# Substitutions in an antibody Fv modelled against a Weissella XRE family transcriptional regulator

Target, the XRE family transcriptional regulator from Weissella: MTELEIAAKKTKEKFDIARIKSGLGYKDVAAMLNVKPQQFSRALTGTQPRGIQIQKAAARIYNIEI

Starting Fv, numbered sequentially along each chain: VH: EVQLVQSGGGLVQPGRSLRLSCTASGFTSSYSLMSWVRQAPGKGLEWVGFILNIRGRVTTEYAASVKGRFTISRDDSKSIAYLQMNSLKTEDTAVYYCTRYDGFILYWGQGTLVTVSS VL: DVVMTQSPLSLPVTPGEPASISCRSSQSLSEFFVSNNVDWYLQKPGQSPQLLIYLTDDRASGVPDRFSGSGSGTDFTLKISRVEAEDVGVYYCMQWPYIGVLTFGPGTKVDIK

This is the structural model for those sequences.
Amino acid sequence: MTELEIAAKKTKEKFDIARIKSGLGYKDVAAMLNVKPQQFSRALTGTQPRGIQIQKAAARIYNIEI
Amino acid sequence: EVQLVQSGGGLVQPGRSLRLSCTASGFTSSYSLMSWVRQAPGKGLEWVGFILNIRGRVTTEYAASVKGRFTISRDDSKSIAYLQMNSLKTEDTAVYYCTRYDGFILYWGQGTLVTVSS
Amino acid sequence: DVVMTQSPLSLPVTPGEPASISCRSSQSLSEFFVSNNVDWYLQKPGQSPQLLIYLTDDRASGVPDRFSGSGSGTDFTLKISRVEAEDVGVYYCMQWPYIGVLTFGPGTKVDIK
């Protein structure tokens, strides 16, 4: 597993924890961002610029560091 | 095009009430986070409160300085948010902005002046 | 609640020169997480605040590329590579430390020397 893949898994784990702690689901956050649920789900482990932008916006909504 | 158009400001005496309106258009998401922000003359920006609607579940929060006196509400059929301001004080004198988060950007209304003086 | 500070609070500038504004966030209540992103606004004299930078380093549509944002953790910077006369006004950093709660820095007044 590459360093990029390990980092992506750690990032996804932070989002999974934030979802559980806040009770604010991925569908709710995706809708707030005006992003389709599939695009949001792929973004949580993505490394492309759009995925990173979605991760930053979602991290702000969940108020977490990624 | 996305717009937030405000109305309802003016001059009122201390202890009176005033209701501000904020009409939204051009937004595509049914979820919305709308906030009110105010700016006293010559001062900085101060958050007043928010209303969040997620699938019919409505949550509101208020700054300590206005809690118990101000109420934020919305009428989704008209795409309007309201700020009901009761028991107004001279320190509530400010330009009031409504804001709405949509996607990655916080959109602002044009501002409405509220003057509270004897 | 998150407390935002800005430095400097007043920034006299000469047109053509670079300018830099710092923003630092600190949390005064332990039950809130510290946000790791800020937005930057410019309020020109007599106008509503206008967005310059969102998510720390993303330029808003129509904003000239002389404006740039950076930072991480609790420390953030707005840079203007070459100040123009139209850039005068008050610059605010803003953070969203709890869903729906907007926290603003005190503002940095940028004015021509």

All structures and binding outcomes here are computed predictions, with no experimental affinity data behind them.

## CDR-L1, CDR-L2 and the heavy-chain loops

In round 1, with VH S29->G/VL F33->I/VL D57->S, the predicted hold on the target loosened. VH S29 had hydrogen-bonded to the backbone of A31 (residues without VH or VL are the target's), which glycine, lacking a hydroxyl, did not. VL position 33 lost its backbone hydrogen bond to N63, and the uncharged VL S57 gave up a salt bridge with K56. Any of these losses could have contributed, and the starting design was kept.

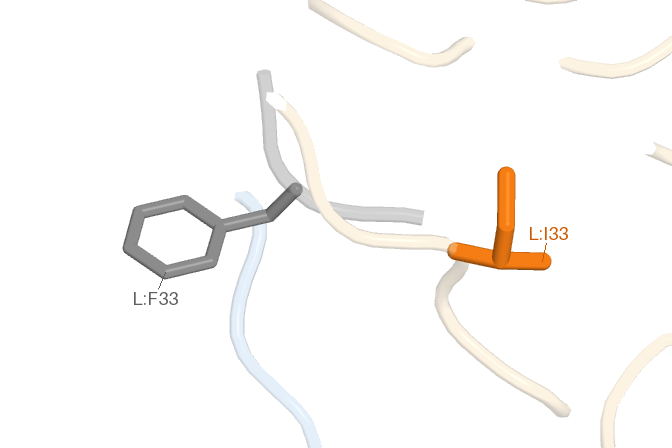
VL F33->I (old side chain gray, new orange), with the old binder laid onto the new pose and no target residue, blue elsewhere, near enough to draw. Dashes in these pictures mark polar contacts in a single prediction; the text counts only contacts that most of the models share.

In round 2, the modelled effect of VL F33->R/VL L55->A/VL P97->G on binding was a large reduction. No reliable pose emerged. VL L55 had lain against K56, A57 and R60, a surface that alanine is probably too short to cover.

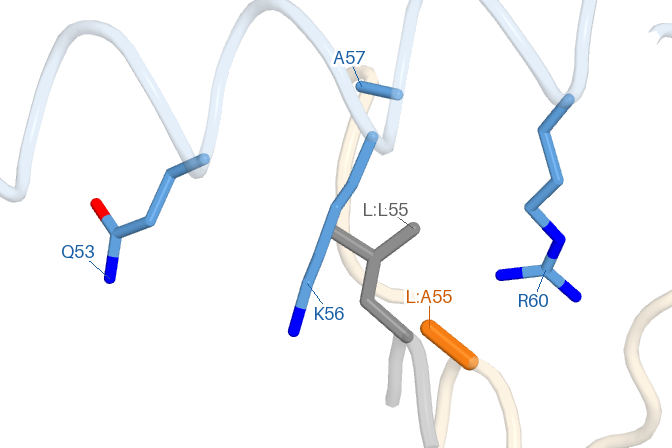
VL L55->A with target Q53, K56, A57 and R60.

In round 3, VH Y101->S/VH D102->N/VL V34->I was predicted to be roughly affinity-neutral. All three original residues had only grazed the target, which may explain the tolerance. VH S101 made no lasting contact, and VH I54 left D28. The starting design remained the best design so far.

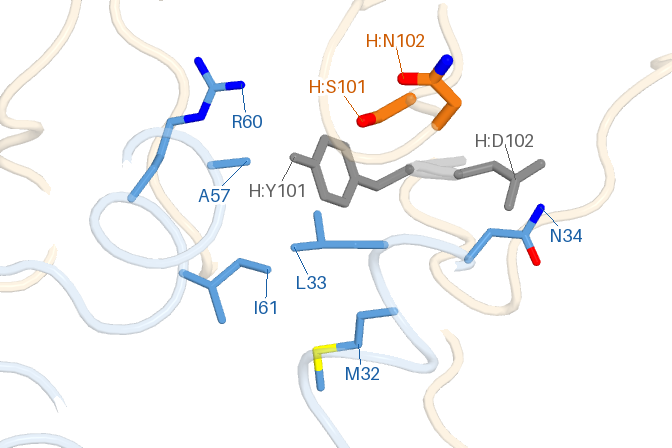
VH Y101->S/VH D102->N with target M32, L33, N34, A57, R60 and I61.

## CDR-H3 and CDR-H2

With VH Y31->F/VH I54->E/VH F104->L in round 4, the computed hold loosened greatly. The complex could not be modelled with confidence. VH F104 had nestled against L33, R50, Q53, I54 and A57, where leucine offers less surface than a ring. The new VH E54 also put a negative charge where isoleucine had rested against the acidic D28.

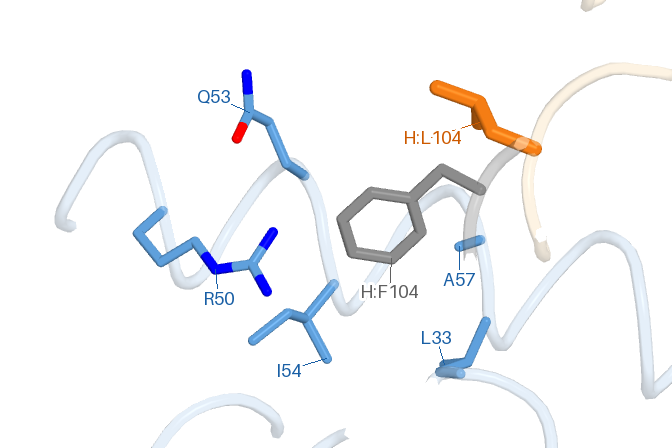
VH F104->L with target L33, R50, Q53, I54 and A57.

The effect of VH Y31->M/VH G103->S/VH F104->I in round 5 was a reduction in predicted binding. VH I104 reached L33, Q53 and A57 but not R50 or I54, suggesting a less well filled site. VH S103 exchanged a backbone hydrogen bond with M32 for a hydrogen bond to N34, and VH M31 shifted from M32 toward D28.

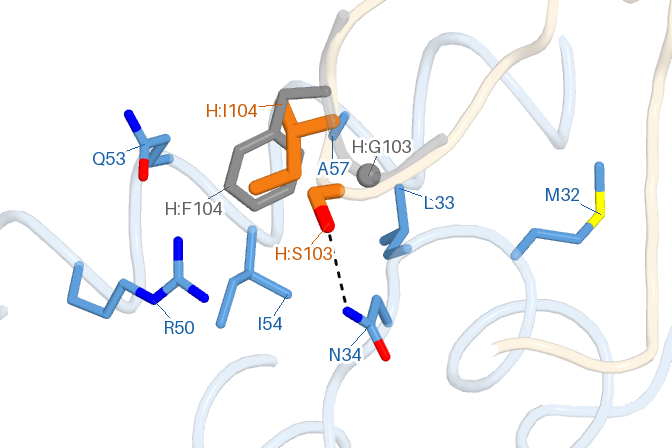
VH F104->I/VH G103->S with target M32, L33, N34, R50, Q53, I54 and A57.

Round 6, VH S29->W/VH F104->V/VL P97->Y, was computed to be strongly affinity-reducing. Its pose was uncertain. Valine shrank VH position 104 further, while bulky rings replaced small residues near A31 and N63, so either a cavity or crowding was plausible.

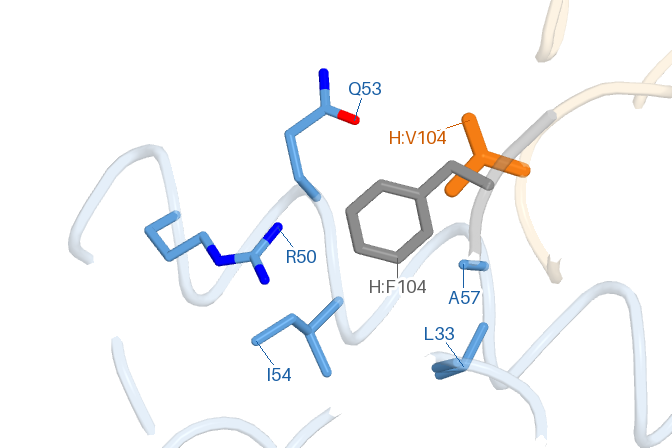
VH F104->V with target L33, R50, Q53, I54 and A57.

With VH L52->F/VH I54->E/VL Y54->Q in round 7, the predicted hold slackened sharply. No dependable pose was found. Glutamate again risked repelling D28, and the framework residue VL Y54, which had hydrogen-bonded to Q53, gave way to a shorter, more flexible side chain.

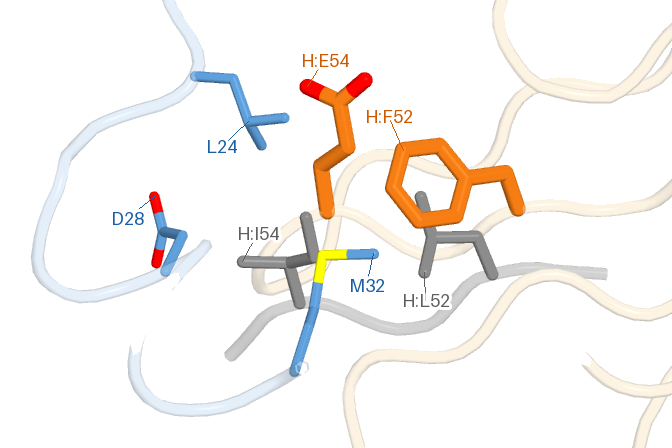
VH I54->E/VH L52->F with target L24, D28 and M32.

## The light-chain loops along R60 to E65

In round 8, the effect of VH L52->R/VL F33->K/VL N37->L/VL Y98->K on modelled binding was an improvement. VL K33 kept the backbone hydrogen bond to N63 and added a salt bridge with E65. VL L37 settled against K56 and R60, whose long aliphatic stems can suit leucine, whereas asparagine had only brushed K56. VH R52 and VL K98 made little or no contact. The gains apparently outweighed some lost packing at D28, A31 and A57, and all four substitutions were carried forward.

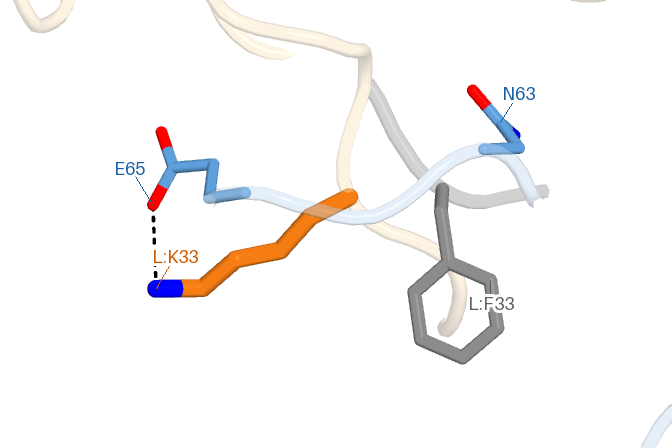
VL F33->K with target N63 and E65.

In round 9, VH Y101->L/VL N36->D/VL W96->H was predicted to be strongly affinity-reducing against the new best design so far. VH Y101 had by then formed a hydrogen bond to R60, which leucine could not supply. VL D36 lost contact with E65, perhaps through charge repulsion. VL H96 stayed against R60 and hydrogen-bonded to it, without rescuing the set.

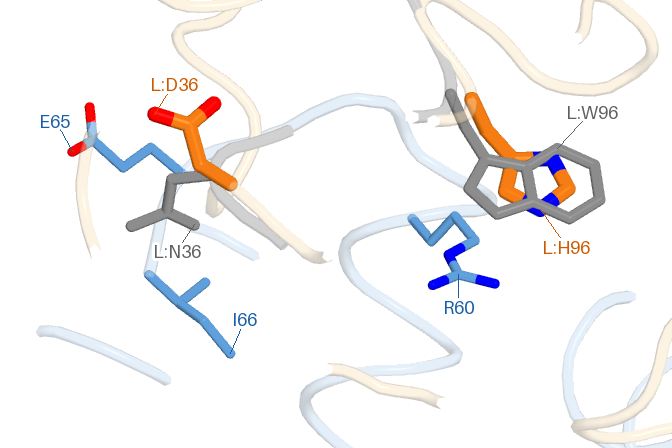
VL W96->H/VL N36->D with target R60, E65 and I66.

With VH S32->V/VH I105->Y/VL I99->L in round 10, the computed hold tightened. The direct contacts did not explain this: neither VH position touched the target steadily, and VL position 99 went from packing against R60 to skimming M32. An indirect effect was possible, since VH Y101 gained packing with I61 and VL L55 regained A57. All three substitutions were retained.

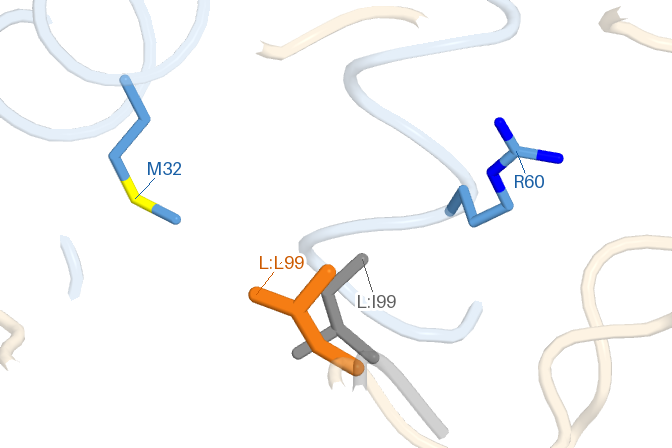
VL I99->L with target M32 and R60.

## Around D28, K56 and R60

Judged against the best design so far, the effect of VH R55->I/VL D39->G/VL D58->E/VL L99->R in round 11 was a large reduction in predicted binding. The pose was unresolved. Isoleucine and glycine removed the charges that had paired VH R55 with D28 and VL D39 with R60, a likely cost. VL E58 kept the charge used for K56 but lengthened the side chain.

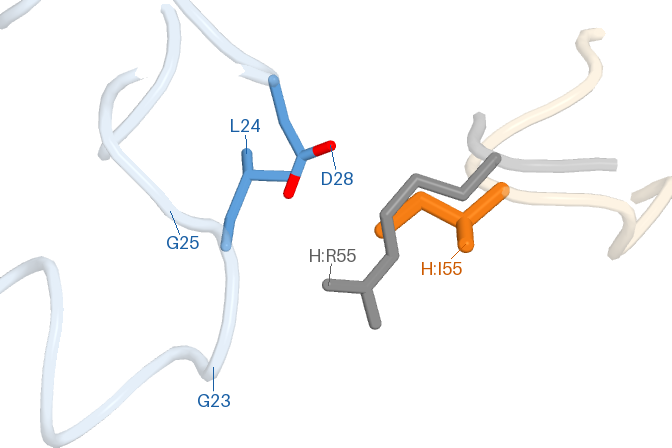
VH R55->I, laid onto the earlier design's pose, with target G23, L24, G25 and D28.

Round 12, VH Y101->L/VL K33->N/VL V34->P/VL D39->E, was modelled as strongly affinity-reducing. VL E39 still bridged to R60, and VL P34 packed against E65. However, VH L101 lost I61, VL N33 lost the backbone bond to N63, and the hydrogen bond from VL L55 and salt bridge from VL D58 to K56 both disappeared. Proline or the longer acid may have displaced the light-chain loops.

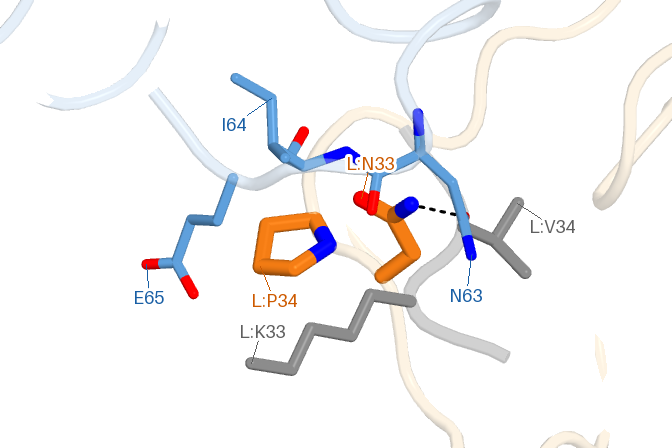
VL V34->P/VL K33->N with target N63, I64 and E65, the old binder laid onto the new pose.

With VH R55->N/VH F104->Y/VL K33->D in round 13, the predicted hold loosened markedly. VH N55 offered D28 a hydrogen bond in place of a salt bridge. VH Y104 hydrogen-bonded to R50 and the L33 backbone but no longer packed against I54. VL D33 lost the bond to N63 and placed an acid near E65. Weaker charge pairing may have contributed.

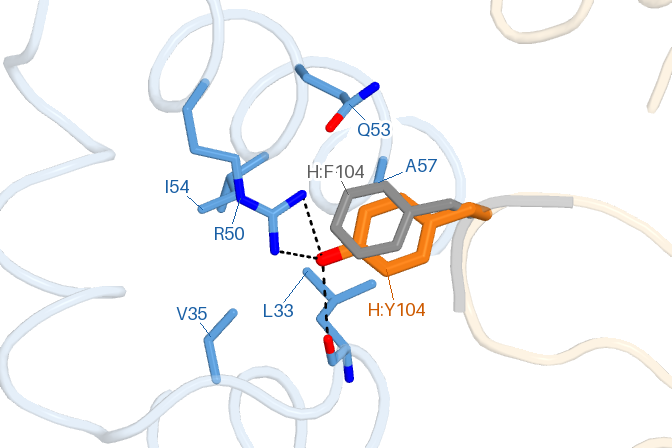
VH F104->Y with target L33, V35, R50, Q53, I54 and A57.

In round 14, the computed effect of VH R55->N/VH F104->I/VL D39->E/VL D58->Q on binding was a steep reduction. No trustworthy pose resulted. The set removed charged partners of D28 and K56 together with the ring beside L33, so the cause could not be singled out.

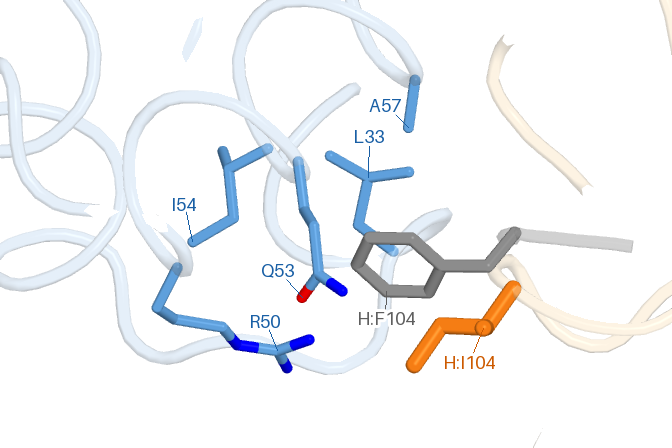
VH F104->I, laid onto the earlier design's pose, with target L33, R50, Q53, I54 and A57.

Round 15, VH I54->V/VL D39->R/VL P97->V, was predicted to be strongly affinity-reducing. The binder could not be placed reliably. Arginine at VL position 39 probably turned an attraction to R60 into a repulsion, and valine shortened the side chain that had met M32.

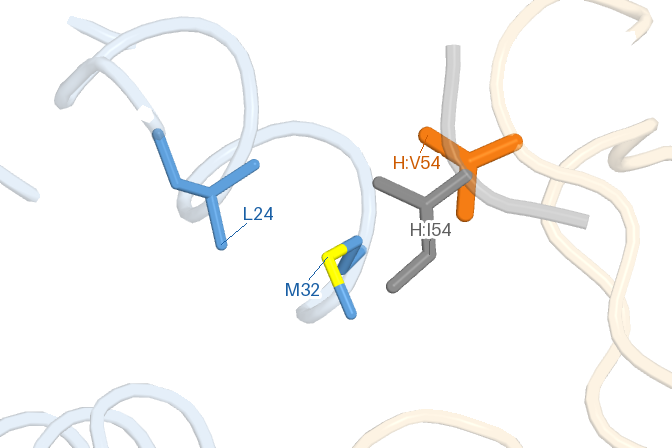
VH I54->V, laid onto the earlier design's pose, with target L24 and M32.

## CDR-H3 and the neighbouring light-chain loops

With VH Y31->D/VH Y101->N/VL V34->L in round 16, the modelled hold weakened greatly. VH D31 lost a faint contact with A31, VH N101 lost I61, and VL L55 left A57, while VL L34 still brushed N63. These modest changes did not fully explain the drop, especially as serine at VH position 101 had been tolerated in round 3.

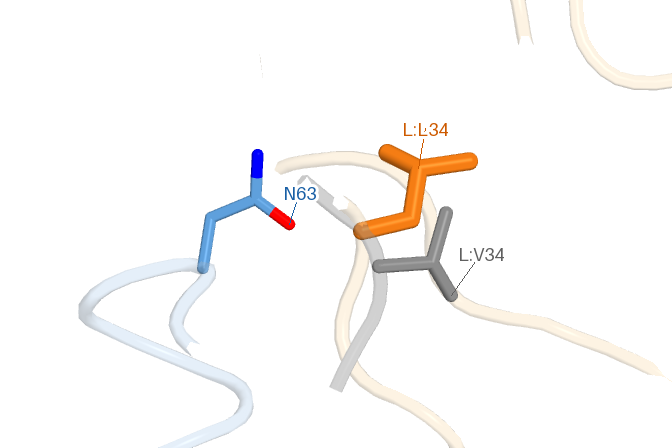
VL V34->L with target N63.

In round 17, the effect of VL F32->S/VL W96->M/VL P97->V on predicted binding was an improvement. VL M96 preserved packing against R60 with a slimmer, flexible side chain. This may have made room for VH Y101, which left I61 to pack against R60 and hydrogen-bond to it. VL S32 shed a marginal contact with N63 and VL V97 kept one, while some packing at R50 and Q53 was lost. The set became the best design so far.

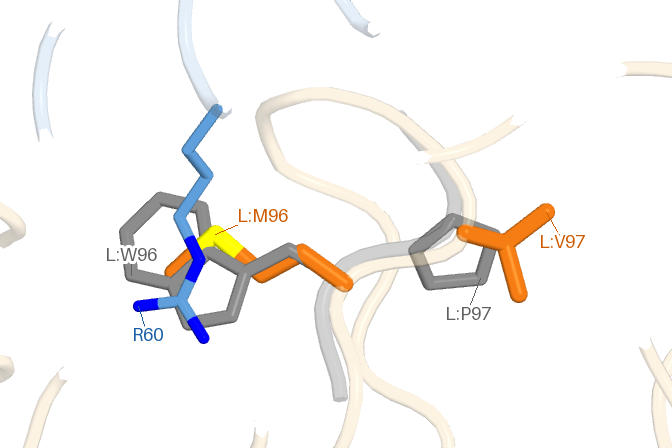
VL W96->M/VL P97->V with target R60.

Round 18, VH F104->S/VL V34->T/VL D39->L, was computed to be strongly affinity-reducing. No credible pose was obtained. Serine probably left the patch at L33, I54 and A57 uncovered, and leucine could not pair with the charge of R60.

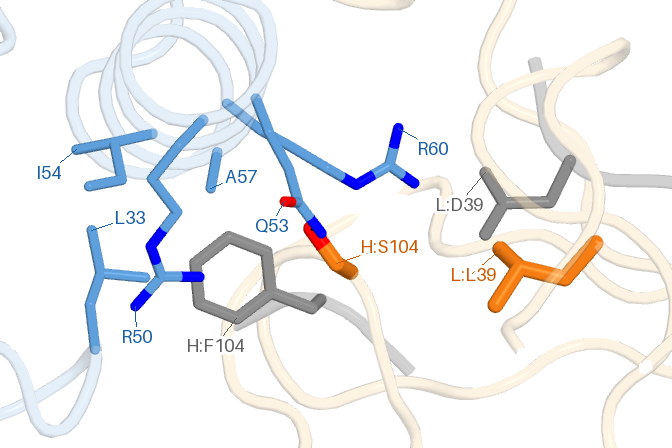
VH F104->S/VL D39->L with target L33, R50, Q53, I54, A57 and R60.

## The interface as a whole

The best design overall came from round 17 and combined the substitutions of rounds 8, 10 and 17. Its interface was modelled confidently, and its predicted binding was far better than at the start.

Final Fv: VH: EVQLVQSGGGLVQPGRSLRLSCTASGFTSSYVLMSWVRQAPGKGLEWVGFIRNIRGRVTTEYAASVKGRFTISRDDSKSIAYLQMNSLKTEDTAVYYCTRYDGFYLYWGQGTLVTVSS VL: DVVMTQSPLSLPVTPGEPASISCRSSQSLSESKVSNLVDWYLQKPGQSPQLLIYLTDDRASGVPDRFSGSGSGTDFTLKISRVEAEDVGVYYCMQMVKLGVLTFGPGTKVDIK

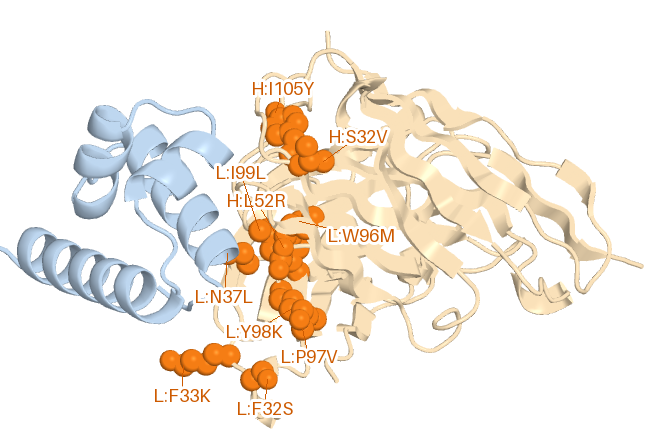
The final complex, with the target pale blue, the binder pale orange and side chains that differ from the start as orange spheres.

The predictions favored phenylalanine at VH position 104, against L33, Q53, I54 and A57, along with complementary charges: VH R55 for D28, VL D39 for R60, and VL D57 and D58 for K56. They also favored nonpolar side chains along the stems of K56 and R60, supplied by VL L37, L55 and M96, with VH Y101 hydrogen-bonding to R60. VH Y31 and VH I54 covered M32, VL L99 met I61, and VL Y54 hydrogen-bonded to Q53. In CDR-L1, backbone hydrogen bonds from VL K33 and S35 to N63 persisted alongside VL N36 at E65, although the salt bridge from VL K33 did not.

The predictions disfavored sets that replaced VH F104, VH R55 or VL D39, even conservatively, or that placed acids near D28 or E65. Because every round changed several residues, these preferences remain inferences from combinations.